How do you get a grip on a surface where greasy and charged groups sit side by side? This site on a Leuconostoc capsid protein has strands carrying tyrosines, an arginine and a glutamate, flanked by hydrophobic side chains on loops and a helix. A binder has to cover the nonpolar parts without stranding the polar ones away from water. Our candidate is a helical minibinder of 69 residues.

Target sequence: MLDNPDESFLIHQIEVSKSELNDYDTQVYLESETIANVRVDEREVYSGSGSQRQNVANATIYIYAFNQPGRVIDDTWLDAKVTFHGKAYLVKSINTYSQVGVDETYSWELGVI

Starting binder: SSDSDDRERFIRRLARQFAKVIRELGSFSEEIRQHIMHHLRIYAFLFDDFDDMVDRFMSLLESALSSSQ

Backbone model:
Amino acid sequence: MLDNPDESFLIHQIEVSKSELNDYDTQVYLESETIANVRVDEREVYSGSGSQRQNVANATIYIYAFNQPGRVIDDTWLDAKVTFHGKAYLVKSINTYSQVGVDETYSWELGVI
Amino acid sequence: SSDSDDRERFIRRLARQFAKVIRELGSFSEEIRQHIMHHLRIYAFLFDDFDDMVDRFMSLLESALSSSQ
Repeated sequence: MLDNPDESFLIHQIEVSKSELNDYDTQVYLESETIANVRVDEREVYSGSGSQRQNVANATIYIYAFNQPGRVIDDTWLDAKVTFHGKAYLVKSINTYSQVGVDETYSWELGVI
Repeated sequence: SSDSDDRERFIRRLARQFAKVIRELGSFSEEIRQHIMHHLRIYAFLFDDFDDMVDRFMSLLESALSSSQ
């Protein structure tokens, strides 16, 4: 099993509002939730090479299951609005990492723009 | 400086942790490789050059795997 990261690196707080479509196919944001003890890295991420290089994230959010009891992050988080330090981002990718040696969630890595 | 030495000690400790896991599992799978990159990304802010950090980490990992029986 992998050890947890040092909690001193998980000192950020975000506000998350999940997105859904109403009866008129209009995007609406649900009530925001504050999520503490995460890590936000506000560095641009690119994918591809040469002329096909594309920006795929403007920040990455690291969330670890060990300090998020009962947390479930899945595809319903796509297009959620994330606010951090007064800046708004949209969730465009979710990478889920399982613990090694057991069938448990270890962490989520959110790519946001 | 002492900051560089502290960074080196940190990535060496992390490499030993992953070496232990790899030995316990008996293989160095793609899943473990993805976990390594995931962990190195959270610490990227400590280093000026992420690619150099990755290269240094992998060298330390290989050394840790080779030195244990």

All structures and binding effects here are inferred by computation, and none has been observed in an experiment.

In the starting model, the binder's first helix rests F18, V21 and L25 against the target's L2 and V100. Its second helix, from H35 to L46, runs across the target's tyrosines and E109 to R39 and F9. A script picks the swaps, and each variant is built on the best design so far.

## Variant 1: V21A, R41Y, F45M

If the binder takes on V21A, R41Y and F45M, its engagement with the target will likely be impaired. The model cannot place this variant reliably, so only the old contacts offer clues. Binder R41 had a salt bridge to the target's E109 and a hydrogen bond to Y97, and tyrosine cannot supply that charge. V21 lay against the target's L2 and V100, and F45 against F9 and R39. Any of these could matter, and we keep the starting design.

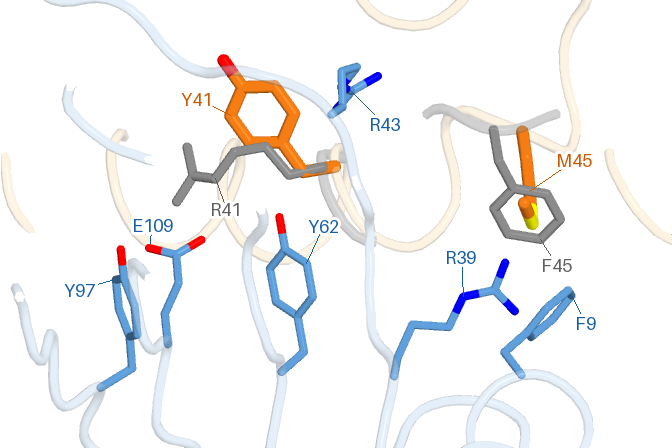
R41Y and F45M near the target's F9, R39, Y97 and E109, with old side chains in gray, new ones in orange and target residues in blue. These views use one predicted model apiece and draw its polar contacts as dashes; the text goes by what most predictions agree on, which may be fewer bonds.

## Variant 2: A64E

Predicted affinity for the A64E variant stays about the same. Position 64 is on the binder's third helix, and neither alanine nor glutamate makes lasting contact with the target, which probably explains the indifference. The swap is left behind.

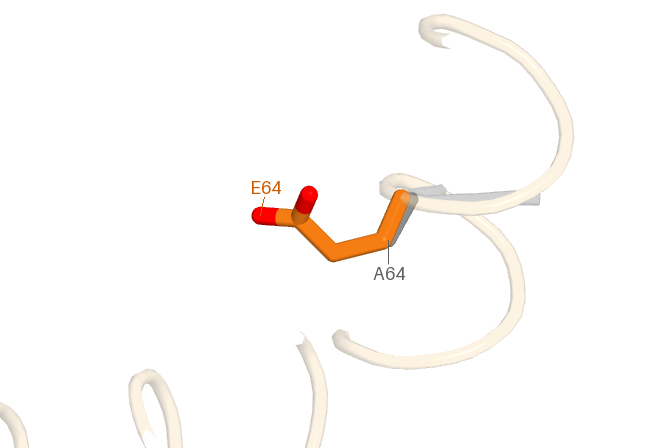
A64E, with no target residue near enough to draw.

## Variant 3: F18L, E24P, L25E

Adding F18L, E24P and L25E to the binder should make binding weaker, and no dependable docked structure emerges. All three lie in the first helix. Leucine offers the target's L2 less surface than F18 did, and glutamate puts a charge where L25 met the target's V100. E24 only grazed the target's M1, but proline could disrupt the helix itself. These effects cannot be separated, and the starting design stays.

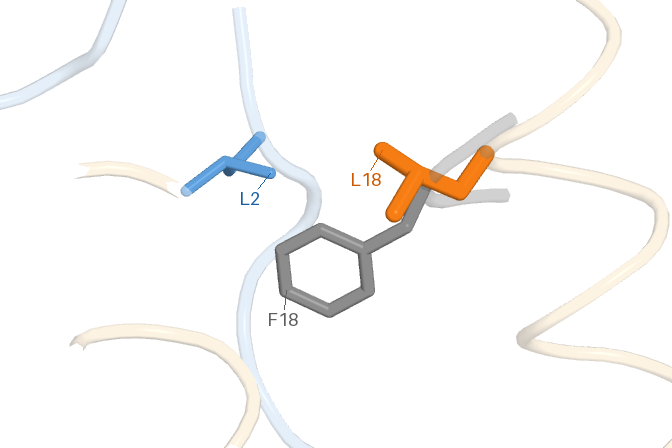
F18L beside the target's L2, with the variant overlaid on the earlier design's pose.

## Variant 4: I42F

The I42F variant's affinity is estimated to be far higher than that of the starting design. On the second helix, isoleucine lay against the target's R39 and Y64. Phenylalanine keeps those partners, reaches P5, F9, L10 and Y62 as well, and forms a backbone hydrogen bond to R39. The broad ring seems to fill a largely hydrophobic hollow that isoleucine only partly occupied. Elsewhere, binder Q17 gains a hydrogen bond to the target's D3. This becomes the best design so far, and F42 carries forward.

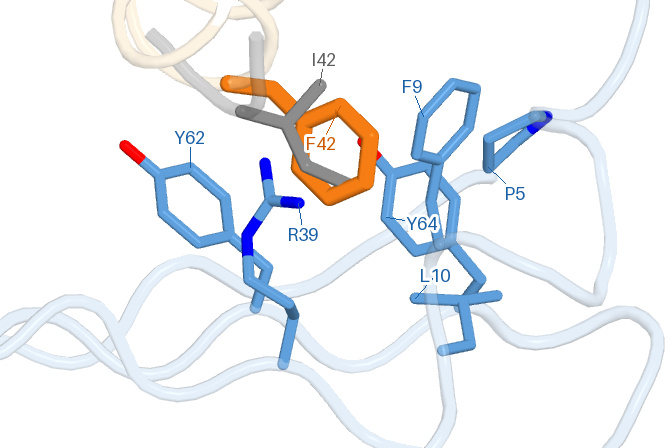
I42F among the target's P5, F9, L10, R39, Y62 and Y64.

## Variant 5: Q17I, Q34V, R41M

Next to the best design so far, the variant with Q17I, Q34V and R41M is predicted to bind much worse. Its position on the target is uncertain. Nonpolar side chains cannot reproduce Q17's hydrogen bond to the target's D3, or R41's bonds to Y97 and E109. Q34 hardly met the target, though valine there is less suited to a helix. Losing the salt bridge is a plausible cause, but an unproven one. We keep none of these swaps.

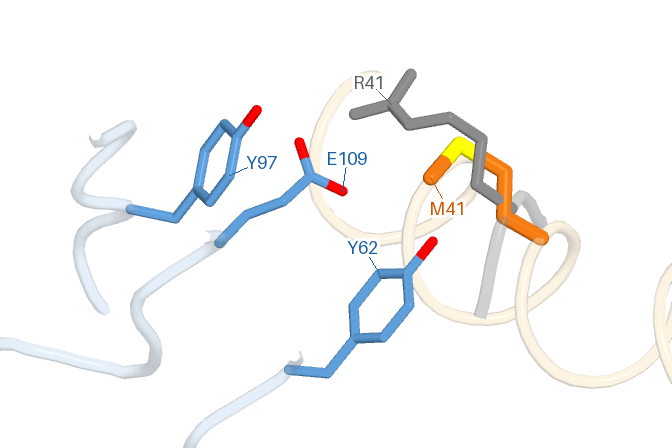
R41M near the target's Y62, Y97 and E109.

## Variant 6: H35N

If the binder takes on H35N, its hold on the target will likely be weakened. Asparagine retains the histidine's hydrogen bond to the backbone of target S98, but trades contact with L2 and Y106 for V100. Binder L25 also shifts from the target's V100 to G101. The loss may come from this rearranged packing, since the hydrogen bond survives. H35 stays.

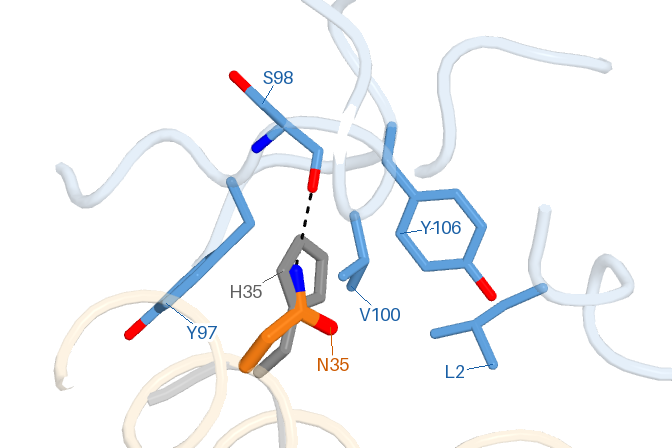
H35N with the target's L2, Y97, S98, V100 and Y106.

## Variant 7: Q34L, H38M, F42I

Predicted affinity for the variant with Q34L, H38M and F42I goes down sharply, and the model finds no convincing way to dock it. Returning to isoleucine at 42 undoes a large gain, which could explain much of the drop. Methionine also cannot replace H38's hydrogen bonds to the target's S107 and E109, while Q34 had only brushed Y97. The I42F design remains our base.

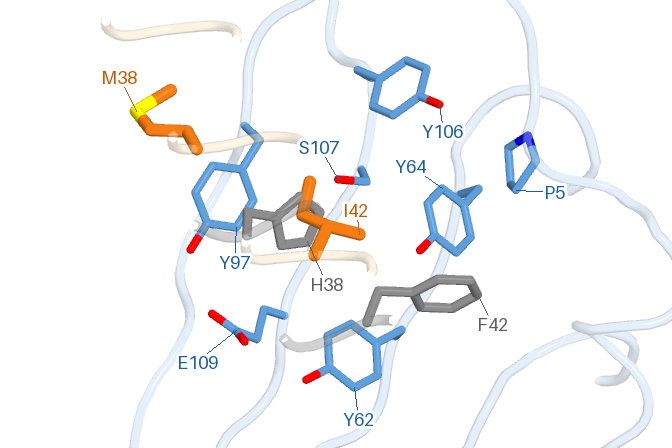
F42I and H38M near the target's P5, Y62, Y64, Y97, S107 and E109.

## Variant 8: L46E

Adding L46E to the binder should make binding much weaker. In the best design so far, this leucine on the second helix only skims the target's F9. Glutamate sits against F9 and forms a salt bridge with R39, so the contacts alone do not explain the result. One possibility is that drawing a carboxylate out of water beside an aromatic ring costs more than the bridge repays. We keep L46.

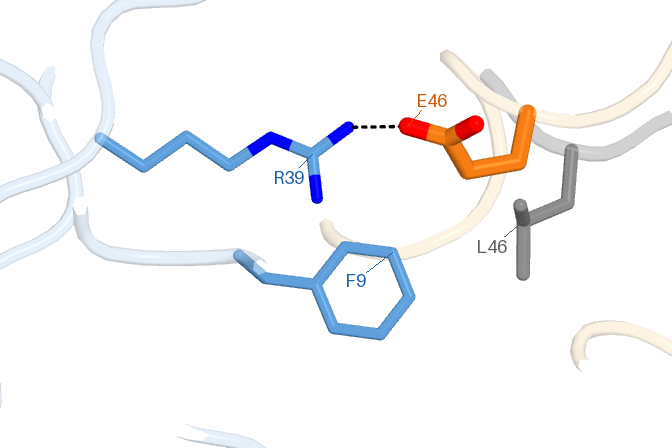
L46E beside the target's F9 and R39.

## Variant 9: F18Y, L25M, F42V

With F18Y, L25M and F42V, affinity is estimated to be far lower than that of the best design so far. There is no trustworthy complex to inspect. Valine is even smaller than the original isoleucine, so it probably leaves much of F42's hollow empty. The new hydroxyl near the target's L2 and the more flexible methionine near V100 may also contribute. All three swaps are dropped.

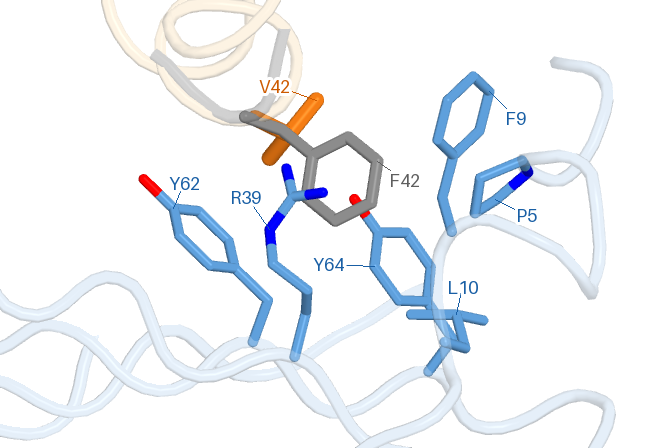
F42V overlaid on the earlier design's pose, among the target's P5, F9, L10, R39, Y62 and Y64.

## Variant 10: I32Y, H38Y, H39K

Next to the best design so far, the variant with I32Y, H38Y and H39K is expected to bind much worse. Its placement is unresolved. Binder I32 lay against the target's V100, H38 hydrogen-bonded to S107 and E109, and H39 both touched and hydrogen-bonded to Y106. Bulkier tyrosines may crowd this stretch, and lysine lacks histidine's flat ring. No single swap can be blamed, and none is kept.

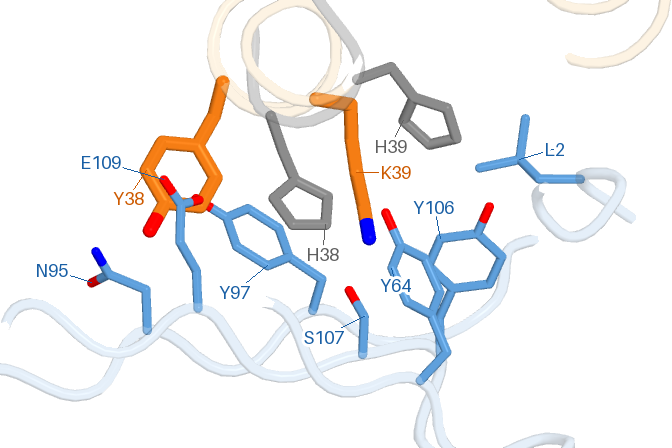
H38Y and H39K overlaid on the earlier design's pose, near the target's Y97, Y106, S107 and E109.

## Variant 11: L25Q, E31N, A44S

If the binder takes on L25Q, E31N and A44S, its engagement with the target will likely be enhanced. Glutamine at 25 preserves leucine's contact with the target's V100. E31 had grazed S98, and asparagine lightly touches Q99 and V100 too. Serine at 44 turns a faint contact with the target's R43 into a hydrogen bond. That bond is an appealing explanation, but the credit belongs to the set. All three swaps join F42 in the new best design so far.

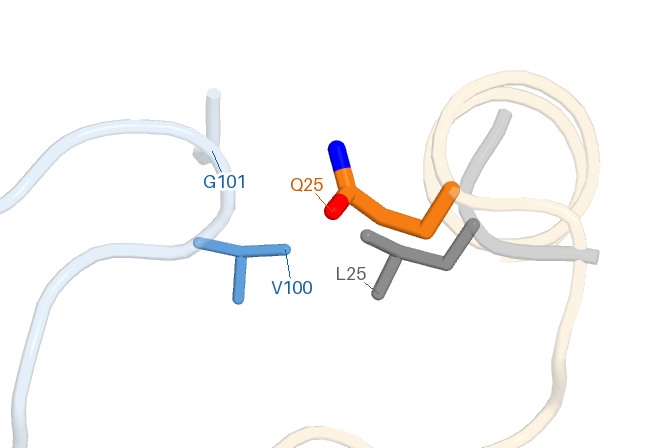
L25Q next to the target's V100 and G101.

## Variant 12: F42H

Predicted affinity for the F42H variant goes down. Histidine keeps the backbone hydrogen bond to the target's R39, still lies against R39, Y62 and Y64, and adds a hydrogen bond to Y64. However, it loses P5, F9 and L10, which isoleucine also failed to reach. That hydrophobic wall appears to be worth more than an extra polar bond, so F42 stays.

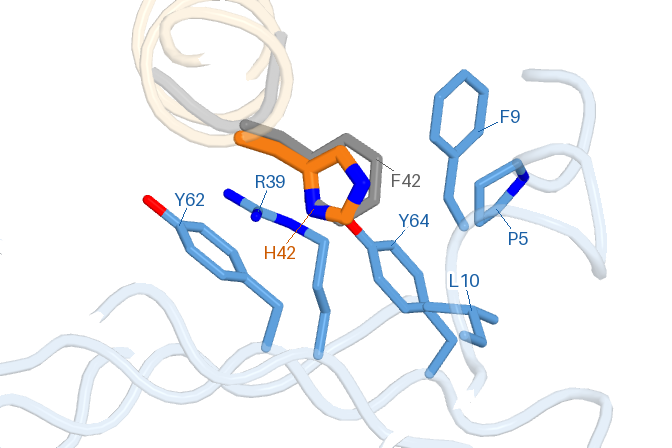
F42H among the target's P5, F9, L10, R39, Y62 and Y64.

## Variant 13: F10I, V21L, F45A

Adding F10I, V21L and F45A should make binding weaker. Binder position 10 has no persistent target contact in either form. Leucine at 21 adds the target's M1 to L2 and V100, while alanine at 45 loses F9 and only skirts R39, D41 and R43. Binder H39 also gains contact with the target's L2, and binder Y43 hydrogen-bonds to the backbone of target D6. The lost ring at 45 is one suspect, but F10I might act through the binder's own fold. The set is discarded.

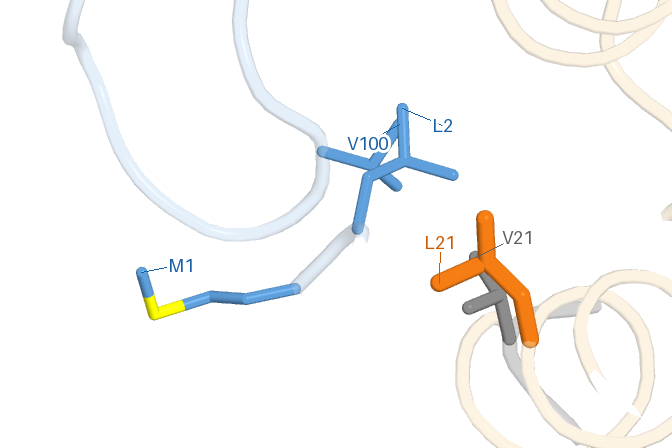
V21L near the target's M1, L2 and V100.

## Variant 14: V21L, R23A, Q34R

With V21L, R23A and Q34R, affinity is estimated to be close to that of the best design so far. L21 now touches the target's M1 and L2 but leaves V100, and position 23 stays out of the interface. R34 rests on the target's Y97 and hydrogen-bonds to the backbone of T96. Binder N31 gains a bond to the S98 backbone, and H39 meets L2. These additions bring no net predicted benefit, so the swaps are not adopted.

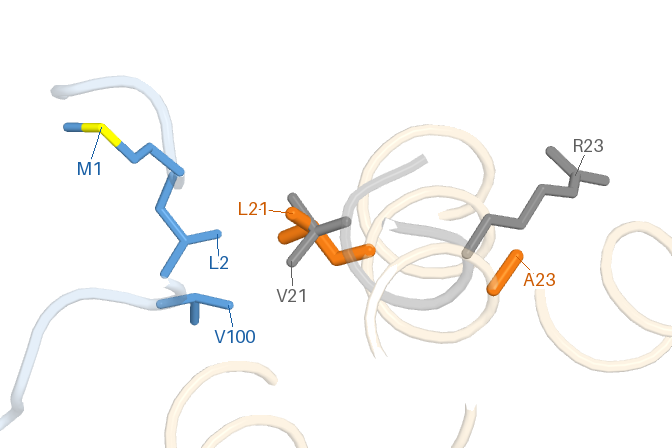
V21L and R23A, with the target's M1, L2 and V100.

## Variant 15: D6L, Q34R, F45A

Next to the best design so far, the variant with D6L, Q34R and F45A is predicted to bind about equally well. Binder position 6 makes no regular target contact. R34 and N31 repeat their new interactions, and A45 again gives up the target's F9. So F45 can be spared in this company, perhaps because the new bonds compensate. With V21L also tolerated elsewhere, variant 13's loss may reflect F10I or the combination. Our base is unchanged.

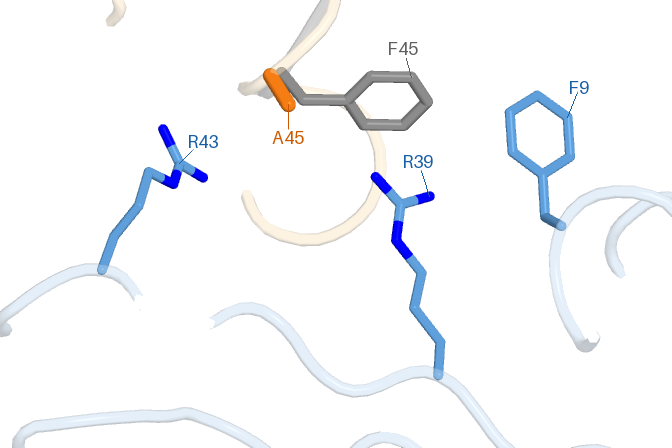
F45A near the target's F9, R39 and R43.

## Variant 16: Q17E

If the binder takes on Q17E, its engagement with the target will likely be preserved. In the best design so far, Q17 makes only glancing contact with the target's D3. Glutamate settles against D3 and hydrogen-bonds to its backbone, but also brings two negative charges together. Attraction and repulsion may roughly cancel. We keep Q17.

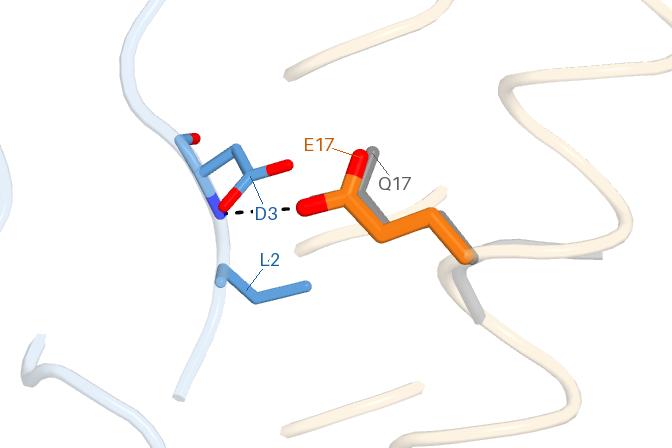
Q17E beside the target's L2 and D3.

## Variant 17: H35N

Predicted affinity for H35N, now on the design carrying Q25, N31 and S44, stays about the same. Asparagine again keeps the hydrogen bond to the target's S98 backbone and loses Y106. Unlike in variant 6, it holds on to L2, along with Y97. That retained packing may be why the same swap is tolerated here: its effect seems to depend on the surrounding residues. With nothing gained, H35 remains.

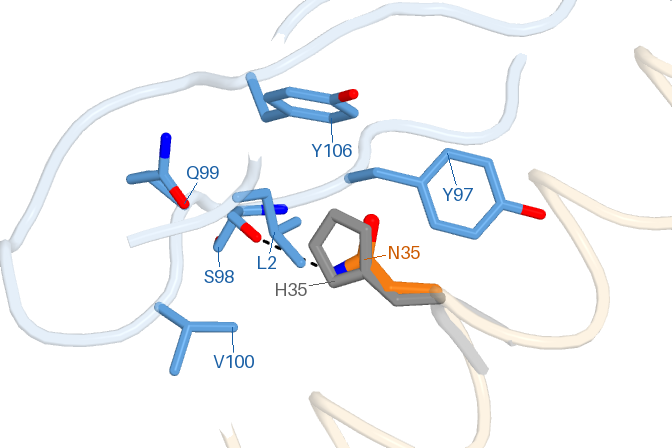
H35N with the target's L2, Y97, S98, Q99, V100 and Y106.

## Variant 18: F18M, H38D, F45V

Adding F18M, H38D and F45V should make binding much weaker, and the model settles on no reliable arrangement. Aspartate would put a negative charge where H38 bonded to the target's E109, making repulsion a reasonable suspect. The variant also removes aromatic rings that met the target's L2 and F9, so the cause remains open. None of the swaps is retained.

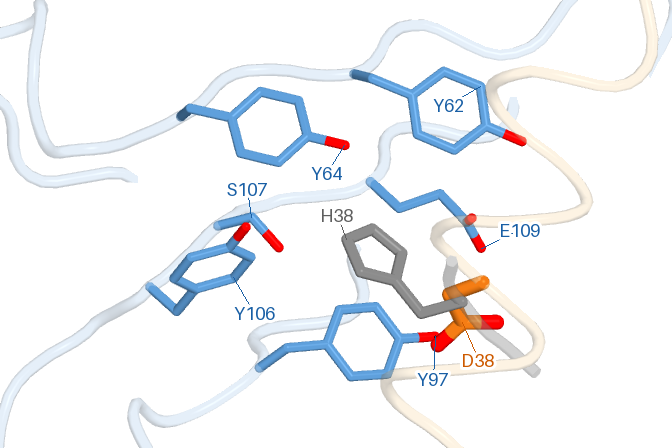
H38D near the target's Y62, Y64, Y97, Y106, S107 and E109.

## Variant 19: H38Q, Y43I, F45W

With H38Q, Y43I and F45W, affinity is estimated to be far lower than that of the best design so far. Q38 touches the target's Y97 and hydrogen-bonds to Y64, but loses histidine's bonds to S107 and E109. I43 loses the target's F9, and so does W45, which keeps only R39. Binder F42 also slips away from P5. Polar anchoring and hydrophobic cover erode together, and either could drive the decline. This set is dropped too.

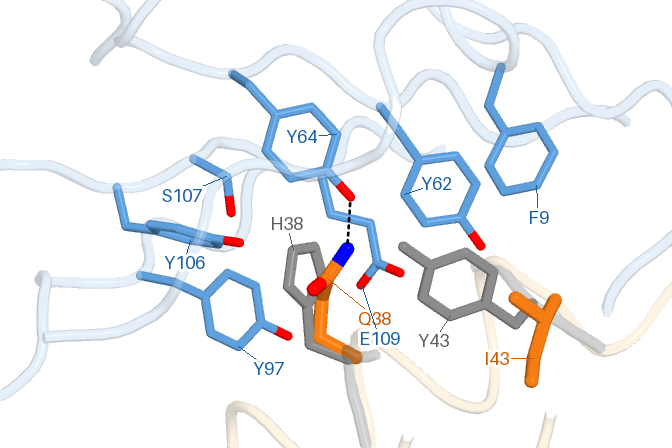
H38Q and Y43I near the target's F9, Y64, Y97, S107 and E109.

## What this target wants

The best design overall is variant 11, which differs from the start by I42F, L25Q, E31N and A44S. It is predicted to bind far better than the starting design, and its modelled interface is confident.

Final binder: SSDSDDRERFIRRLARQFAKVIREQGSFSENIRQHIMHHLRFYSFLFDDFDDMVDRFMSLLESALSSSQ

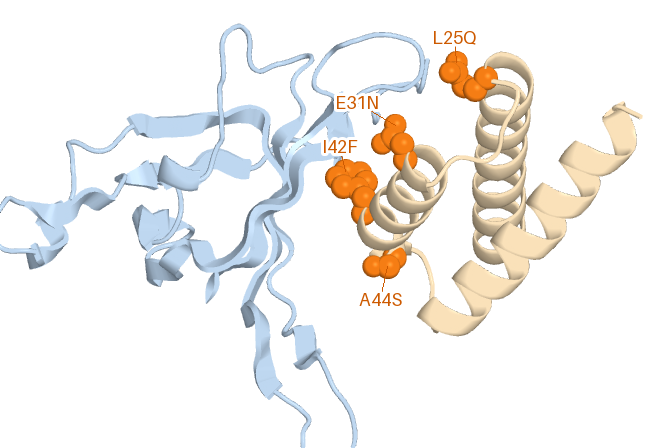
The whole final complex, with the target in pale blue, the binder in pale orange and the side chains changed from the start as orange spheres.

Above all, the predictions favor a large, nonpolar aromatic at binder position 42. Phenylalanine spans the hollow formed by the target's P5, F9, L10, R39, Y62 and Y64, and both isoleucine and histidine do worse in single swaps. Binder Y43 and F45 add cover over F9, although F45 is dispensable in one combination.

Beside that hollow, the predictions favor polar side chains matched to the target's strands: H38 for S107 and E109, R41 for Y97 and E109, and H39 for Y106. Every variant replacing one of them fares worse, though always with other swaps present. Position 35 bonds to the target's S98 backbone as histidine or asparagine, with histidine the safer choice across the two settings tried.

At the edges, the favored design keeps hydrophobic F18, V21 and I32 against the target's L2 and V100. Polar Q25, N31 and S44 help as a group, with S44 bonding to the target's R43.

The predictions argue against shrinking position 42 or placing glutamate at 46, and less directly against an acid at 38 or proline in the first helix. A new hydrogen bond or salt bridge is no guarantee of better predicted binding here, especially when it disturbs the nonpolar surroundings of the target's F9.